Interviewer: A tryptophan sits on a strand of this target, with nanobody loops gathered around it. The target is an SH3 domain-containing protein from Streptomycetaceae, possibly just one domain of it.

Its sequence is: MNNLLRRAAMTAVAAAAAVGLAAEPALAATNPTWIGLSTSHGVGVYSNYYASSSKIAPDLFPANGASVEADCWVAGGYVGNDGDVWYHVTWIYLGTPSQTGFPQPANGWVFGPYVDGAAAFHNGTLPNCNA

The starting nanobody is: QVQLVESGGGLVQPGGSLRLSCAASGFTFSILEMGWYRQAPGKQRELVARFFQGGSTDYADSVKGRFTISGDNAKNTVYLQMNSLKPEDTAVYYCNALAVRRGTRGGPEEYWGQGTQVTVSS

In silico complex, binder last:
Amino acid sequence: MNNLLRRAAMTAVAAAAAVGLAAEPALAATNPTWIGLSTSHGVGVYSNYYASSSKIAPDLFPANGASVEADCWVAGGYVGNDGDVWYHVTWIYLGTPSQTGFPQPANGWVFGPYVDGAAAFHNGTLPNCNA
Amino acid sequence: QVQLVESGGGLVQPGGSLRLSCAASGFTFSILEMGWYRQAPGKQRELVARFFQGGSTDYADSVKGRFTISGDNAKNTVYLQMNSLKPEDTAVYYCNALAVRRGTRGGPEEYWGQGTQVTVSS
Repeated sequence: MNNLLRRAAMTAVAAAAAVGLAAEPALAATNPTWIGLSTSHGVGVYSNYYASSSKIAPDLFPANGASVEADCWVAGGYVGNDGDVWYHVTWIYLGTPSQTGFPQPANGWVFGPYVDGAAAFHNGTLPNCNA
Repeated sequence: QVQLVESGGGLVQPGGSLRLSCAASGFTFSILEMGWYRQAPGKQRELVARFFQGGSTDYADSVKGRFTISGDNAKNTVYLQMNSLKPEDTAVYYCNALAVRRGTRGGPEEYWGQGTQVTVSS
């Protein structure tokens, strides 16, 4: 709801003034990085890298378009047979329609296999938090 | 700054098709979502479709089954394939992006294109 109202309001005010600024040069991507949820799993946001840890935010859902900004990974608690890779997250975006509009700062942990199948761990996008 | 440039609008007969494109350019940024909104004369701007970073999509009920949004993340581009067009689809279509500039602490920002006219008429 907030996203729809936010976008409608900004569209009515900001978008009517097609004001462009000079493009800035592209910079190389580094850590941290934004990762969109791409599995079928909902993703808890936890205070530590164990599924028994307290949740610190609403669950993230791929169907809502959720994403996280992560900066590193650790080997933490196992979740079933899906491994032990956890991402440290510095921002979360709940997506729509159940959220307040914009991404919010965070300091928490998400289970990597449920986010992107642990792809950011496997392809080297994220460094080990203990490196 | 991020600039959004729409293309592909025009005049088409009922039942016809159009494909809109929107390309984002500018400084280095992470795009969390891109999408299309439309505004008909005398009406409020409304969501048409959104494409999220993780690949999921969202559609207005009035376009489900007829419109398809897709994205090319490598080119920061979103497309709207519009099939079975009806006169009530006549509007200015605006590209929208929610993006974060890399290397800054600033939060996400919305960016809007200038719009492209779609007219469905005999």

Numbering runs sequentially along each chain, with no antibody scheme. What does the site look like?

Designer: That tryptophan is Trp34. The target also offers nearby Tyr93, Phe102 and Pro103, a stretch around Gly65, and the positively charged Arg7. Every structure and effect here comes from comparing computed models of the interface, and none is measured.

Interviewer: The first step makes p.Phe52Tyr and p.Asp58Ser in CDR2. Phe52 rests on the target's Gly65, and Asp58 grazes its Thr96. Would binding get stronger?

Designer: No, it is predicted to weaken sharply, so the starting design remains the parent. No reliable pose emerges. The added hydroxyl may crowd Gly65, or the lost charge may matter, but the two cannot be separated.

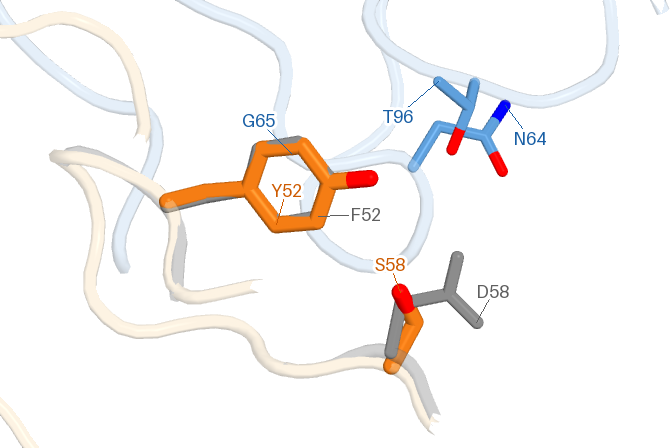
Replacements p.Phe52Tyr and p.Asp58Ser near Asn64, Gly65 and Thr96, with old side chains gray, new ones orange and target residues blue. Throughout, dashed lines are the polar contacts of just the one model drawn; the text counts only contacts that most of the models share.

Interviewer: Next come p.Glu33Trp in CDR1 and p.Arg105Leu in CDR3. Glu33 forms a salt bridge with the target's Arg7 and a hydrogen bond to its Tyr93, while Arg105 has no lasting contact. How well does this variant bind?

Designer: Probably far less well, and the model cannot place it with confidence. Tryptophan cannot form that salt bridge, though either replacement could be responsible.

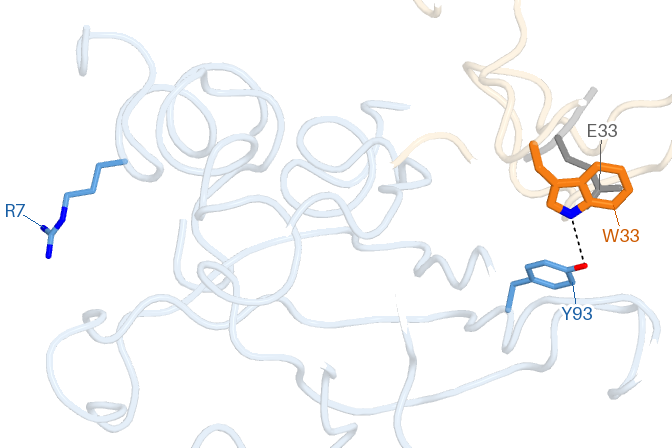
Replacement p.Glu33Trp beside the target's Arg7 and Tyr93.

Interviewer: Now p.Glu33Asp alone shortens that partner of Arg7 and Tyr93. True or false: it makes a weaker binder.

Designer: False, it is predicted to be stronger, and it becomes the parent. Asp33 keeps both the salt bridge and the hydrogen bond while the pose shifts. The shorter, less flexible acid may hold the same partners more comfortably.

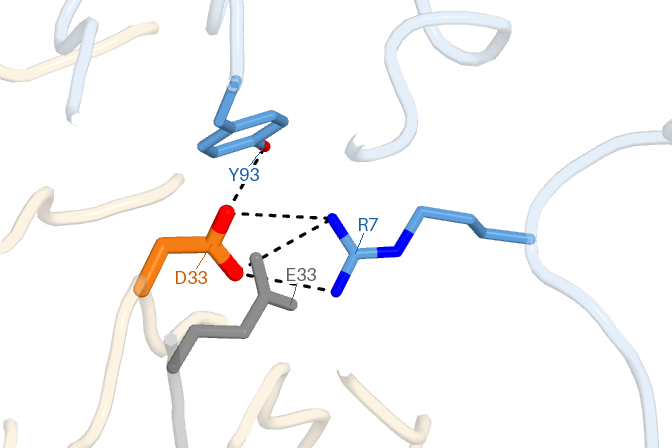
Replacement p.Glu33Asp with the target's Arg7 and Tyr93.

Interviewer: Take p.Gln53Arg with p.Glu110Gln. In CDR2, Gln53 hydrogen-bonds to the target's Trp34 backbone and lies against Gly36. In CDR3, Glu110 leans on Arg7 and forms a salt bridge with it. Does the pair hurt or help?

Designer: It hurts badly in the prediction, leaving no dependable pose. Both changes make the binder more positive, which may be unwelcome facing Arg7, but neither can be blamed individually.

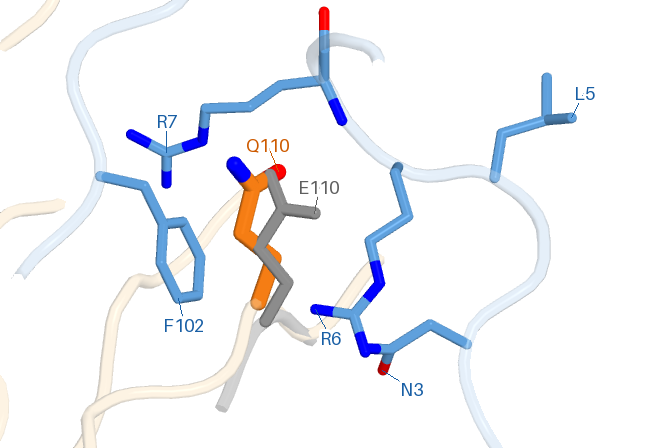
Replacement p.Glu110Gln near the target's Leu5, Arg6 and Arg7.

Interviewer: How does p.Arg105Leu by itself change binding, given that Arg105 has no persistent target partner?

Designer: It greatly erodes predicted binding, and the complex becomes uncertain. The contacts don't explain this, though an effect on CDR3 shape is possible. It also means the earlier paired result cannot be pinned on tryptophan at position 33.

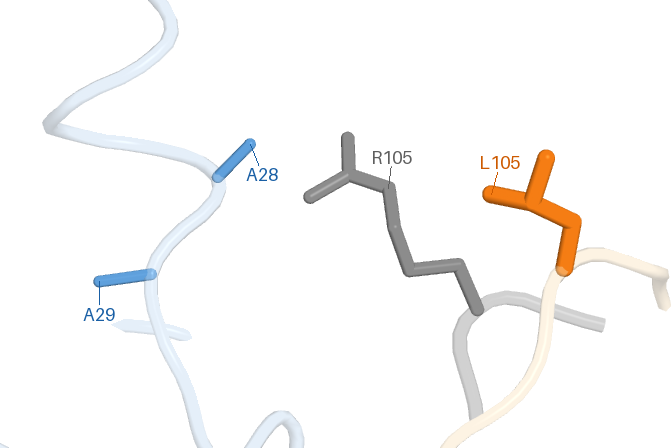
Replacement p.Arg105Leu with the target's Ala28 and Ala29.

Interviewer: Also in CDR3 are p.Gly107Met and p.Tyr111Gly. Gly107 brushes the target's Trp91, and Tyr111 makes no regular contact. Do they raise, lower or preserve binding?

Designer: They lower it steeply in the model, which finds no convincing arrangement. Removing one glycine and adding another changes where the loop can bend, so altered geometry is a plausible cause.

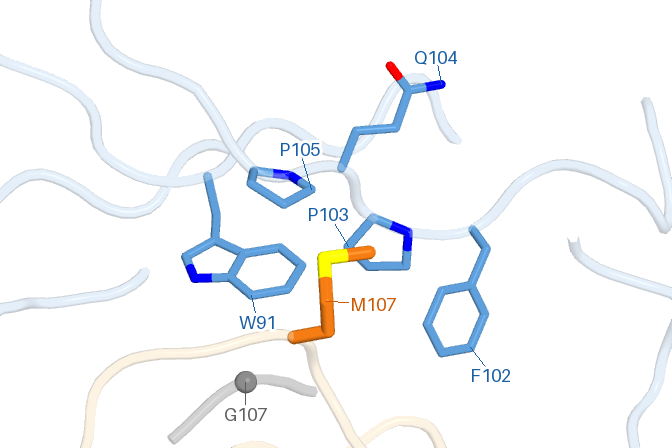
Replacement p.Gly107Met near the target's Trp91, Phe102 and Pro103.

Interviewer: If the binder carried p.Gln53Asp, replacing the glutamine that bonds to the Trp34 backbone and touches Gly36, would binding strengthen?

Designer: No, it is expected to be much weaker, with no trustworthy pose. A short, charged side chain would probably give up water against this largely nonpolar strand and get little in return.

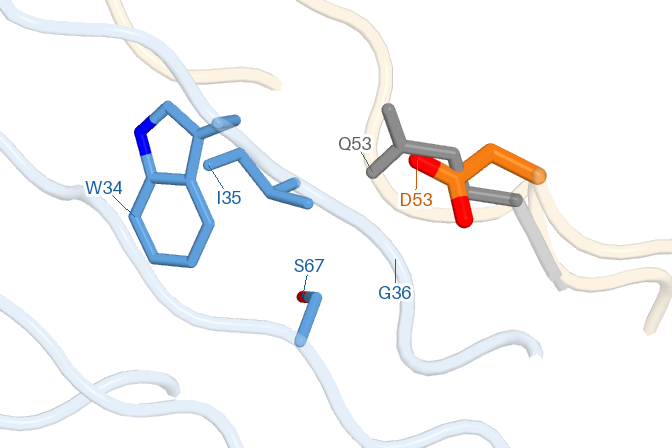
Replacement p.Gln53Asp against the target's Trp34, Ile35 and Gly36.

Interviewer: And after p.Gln53Leu, at the same spot against Trp34 and Gly36, how well does it bind?

Designer: Probably far better, and this is the new parent. Leu53 gives up the hydrogen bond and nestles against Trp34, Ile35 and Gly36. The pose shifts, bringing the binder's Leu32 onto the target's Pro103 and its framework Trp112 onto Asn2. A snug hydrophobic fit seems worth more here than the polar bond.

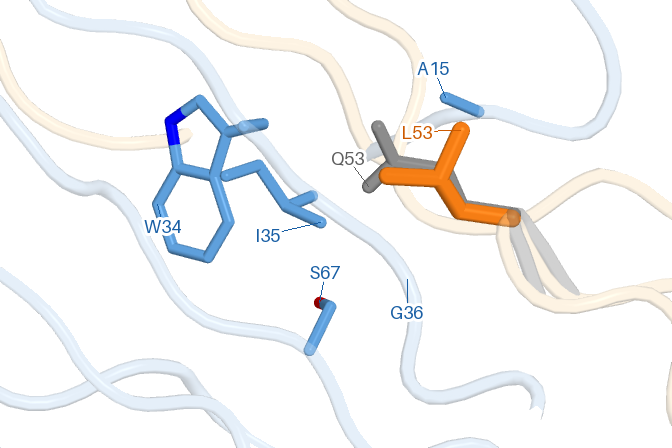
Replacement p.Gln53Leu with the target's Trp34, Ile35, Gly36 and Ser67.

Interviewer: Next door, Gly54 skims the target's Gly36, Leu37 and Ser38. True or false: p.Gly54Lys weakens binding.

Designer: True, and heavily so in the prediction, which yields no settled pose. There may be no room for lysine, or the CDR2 turn may need glycine's backbone freedom.

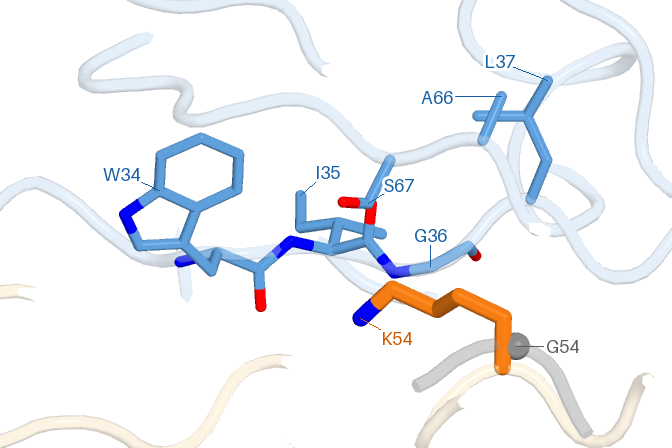
Replacement p.Gly54Lys near the target's Gly36, Leu37 and Ser67.

Interviewer: Consider p.Leu98Val and p.Pro108Thr in CDR3. Leu98 sits against the target's Tyr93, Phe102 and Pro103, and Pro108 against Trp91, Phe102 and Pro103. Do they hurt or help?

Designer: They hurt predicted binding, so the parent stays. In a different pose, Val98 only just reaches Tyr93, and Thr108 retains Pro103 alone. Together they cover less of this aromatic patch, which likely accounts for the loss.

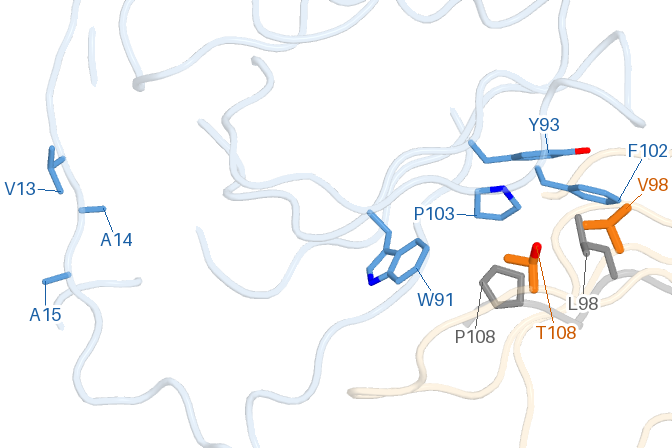
Replacements p.Leu98Val and p.Pro108Thr facing the target's Trp91, Tyr93, Phe102 and Pro103.

Interviewer: In CDR1, Leu32 contacts the target's Trp34, Tyr93 and Pro103. What does p.Leu32Gly do?

Designer: It severely erodes modelled binding, and no clear pose remains. Glycine presumably leaves a gap where leucine bridges those rings, and may loosen the loop too.

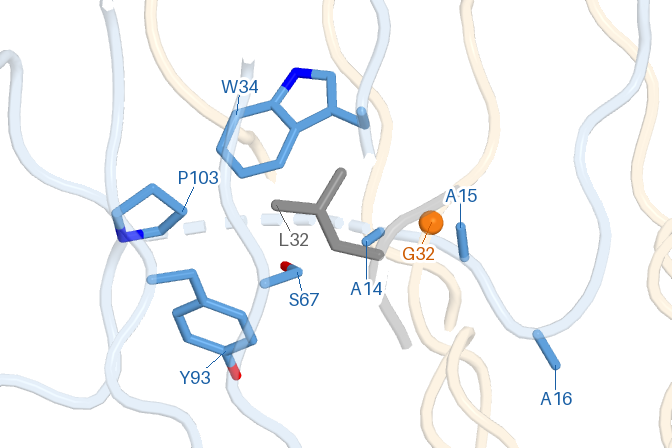
Replacement p.Leu32Gly among the target's Trp34, Tyr93 and Pro103.

Interviewer: Its neighbour Ile31 has only a glancing contact with the target's Ala18. Does p.Ile31Gly raise, lower or preserve binding?

Designer: It lowers predicted binding a great deal, again without a reliable pose. So faint a contact hardly explains that. Ile31 may instead brace CDR1 so that its neighbours meet the target.

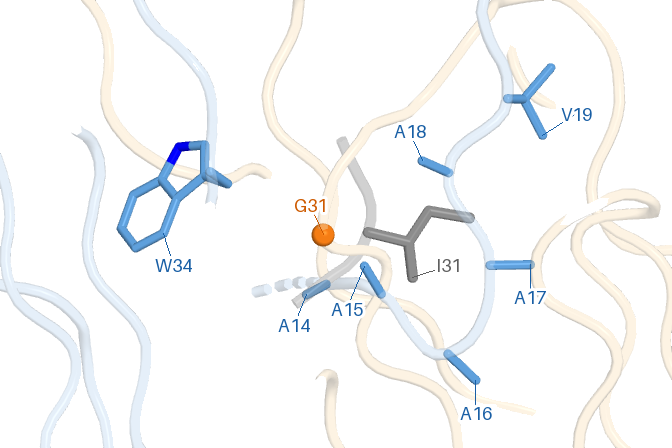
Replacement p.Ile31Gly near the target's Ala18, Val19 and Trp34.

Interviewer: Now p.Ser30Val in CDR1 comes with p.Ser56Gln in CDR2. Ser30 touches the target's Trp34, and Ser56 hydrogen-bonds to the backbone of Pro62 and Gly65. Would binding get stronger?

Designer: Yes, the model says it would, and both replacements carry forward. Val30 stays on Trp34, while Gln56 bonds to the backbone of Leu37 and Pro62 and lies along Pro62 and Gly65. As the pose shifts, Asp33 settles against Tyr93 and Pro108 against Trp34. The contacts from Leu32 to Pro103, Pro108 to Phe102 and Trp112 to Asn2 disappear. Valine's greasier surface or glutamine's reach could explain the gain, but neither is isolated.

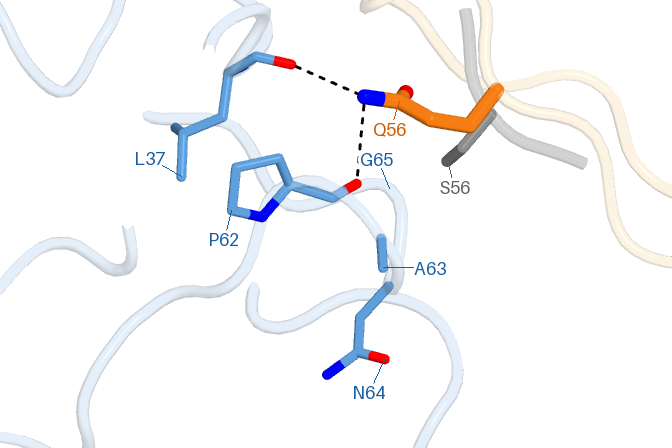
Replacement p.Ser56Gln with the target's Leu37, Pro62 and Gly65.

Interviewer: Asp33 now pairs with the target's Arg7 and both bonds to and presses against Tyr93. After p.Asp33His, how well does the binder bind?

Designer: Probably much less well. His33 keeps the hydrogen bond to Tyr93, but the salt bridge goes. The pose shifts, and the binder also loses Asn96's hydrogen bond to Arg7 and Pro108's contact with Trp34. Its Arg50 moves away from the like-charged Arg7, but that relief is apparently too little. The negative charge seems to be what holds Arg7 in place.

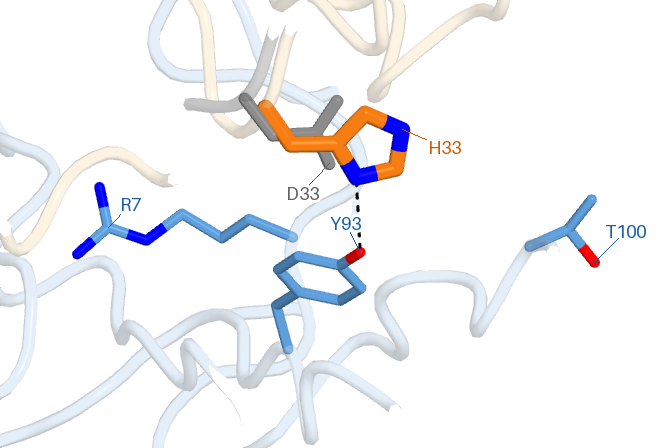
Replacement p.Asp33His beside the target's Arg7, Tyr93 and Thr100.

Interviewer: Leu53 covers the target's Trp34, Ile35 and Gly36. True or false: p.Leu53Asn makes a weaker binder.

Designer: True, it is predicted to be far weaker, with no secure placement. Asparagine is close to leucine in size but polar, which suggests that this strand rewards hydrophobicity as well as shape.

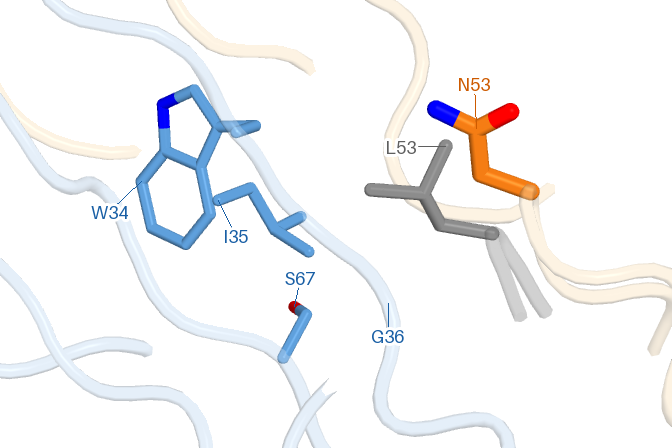
Replacement p.Leu53Asn against the target's Trp34, Ile35 and Gly36.

Interviewer: Does p.Leu32Asp hurt or help, with Leu32 resting on the target's Trp34 and Tyr93?

Designer: It hurts greatly by prediction, and the pose is unresolved. Like glycine, aspartate removes the nonpolar surface against those rings, and it would probably bury a charge as well.

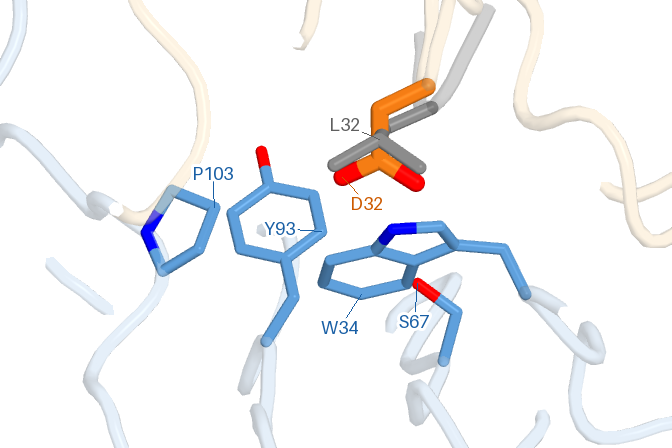
Replacement p.Leu32Asp near the target's Trp34, Tyr93 and Pro103.

Interviewer: How does p.Leu53Tyr change binding, putting a ring where leucine meets Trp34, Ile35 and Gly36?

Designer: It strongly erodes computed binding. Tyr53 finds no stable contact, the pose shifts, and the binder's Gln56 loses its bond to Leu37 and its packing against Pro62. Tyrosine is probably too bulky and rigid to lie where leucine does.

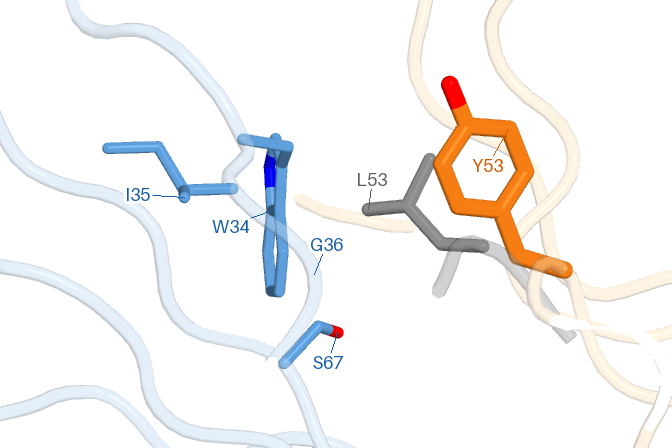
Replacement p.Leu53Tyr with the target's Trp34, Ile35, Gly36 and Ser67.

Interviewer: Does p.Asp33Leu, replacing the partner of the target's Arg7 and Tyr93, raise, lower or preserve binding?

Designer: It lowers it drastically in the prediction. The binder takes a different pose, with Leu33 against Trp34 and neither polar interaction left. As with histidine, losing the acid is the likely cause, and a new nonpolar contact does not compensate.

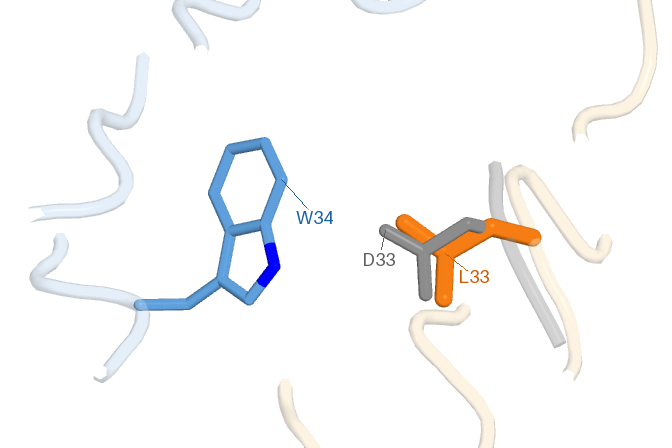
Replacement p.Asp33Leu with the target's Trp34.

Interviewer: Which design comes out best overall?

Designer: The parent carrying p.Ser30Val, p.Glu33Asp, p.Gln53Leu and p.Ser56Gln. It is predicted to bind far better than the starting nanobody, and its interface is modelled with confidence.

Its sequence is: QVQLVESGGGLVQPGGSLRLSCAASGFTFVILDMGWYRQAPGKQRELVARFFLGGQTDYADSVKGRFTISGDNAKNTVYLQMNSLKPEDTAVYYCNALAVRRGTRGGPEEYWGQGTQVTVSS

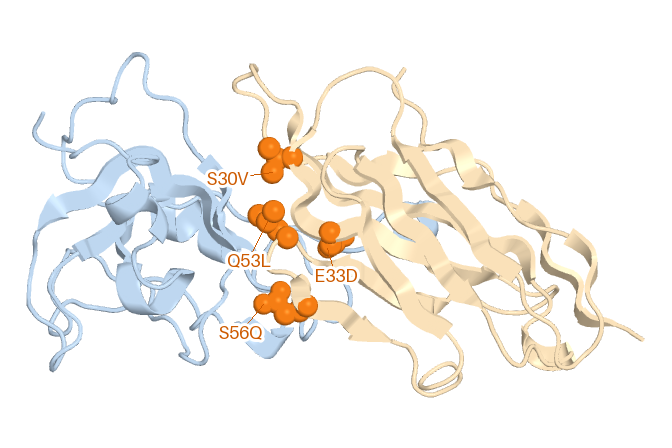
The whole final complex, with the target pale blue, the binder pale orange and side chains that differ from the start as orange spheres.

Interviewer: So what does this target want from a binder?

Designer: The predictions favor moderately sized nonpolar side chains around the target's Trp34 and Tyr93. That means leucine at binder position 32, and leucine at 53, where aspartate, asparagine and tyrosine all fare poorly. Leu98 and Pro108, assessed only together, cover the patch running from Tyr93 to Trp91, Phe102 and Pro103.

They also favor an acid at position 33, preferably aspartate, to engage Arg7 and Tyr93, with the binder's Asn96 and Glu110 also holding Arg7. At the edges, Val30 on Trp34 and Gln56 along the target's backbone are favored as a pair.

They argue against neutralizing position 33, stripping or charging the hydrophobic contacts, and putting lysine in place of Gly54. Residues that scarcely meet the target deserve caution too, since replacing either Ile31 or Arg105 is enough to cause a large predicted loss.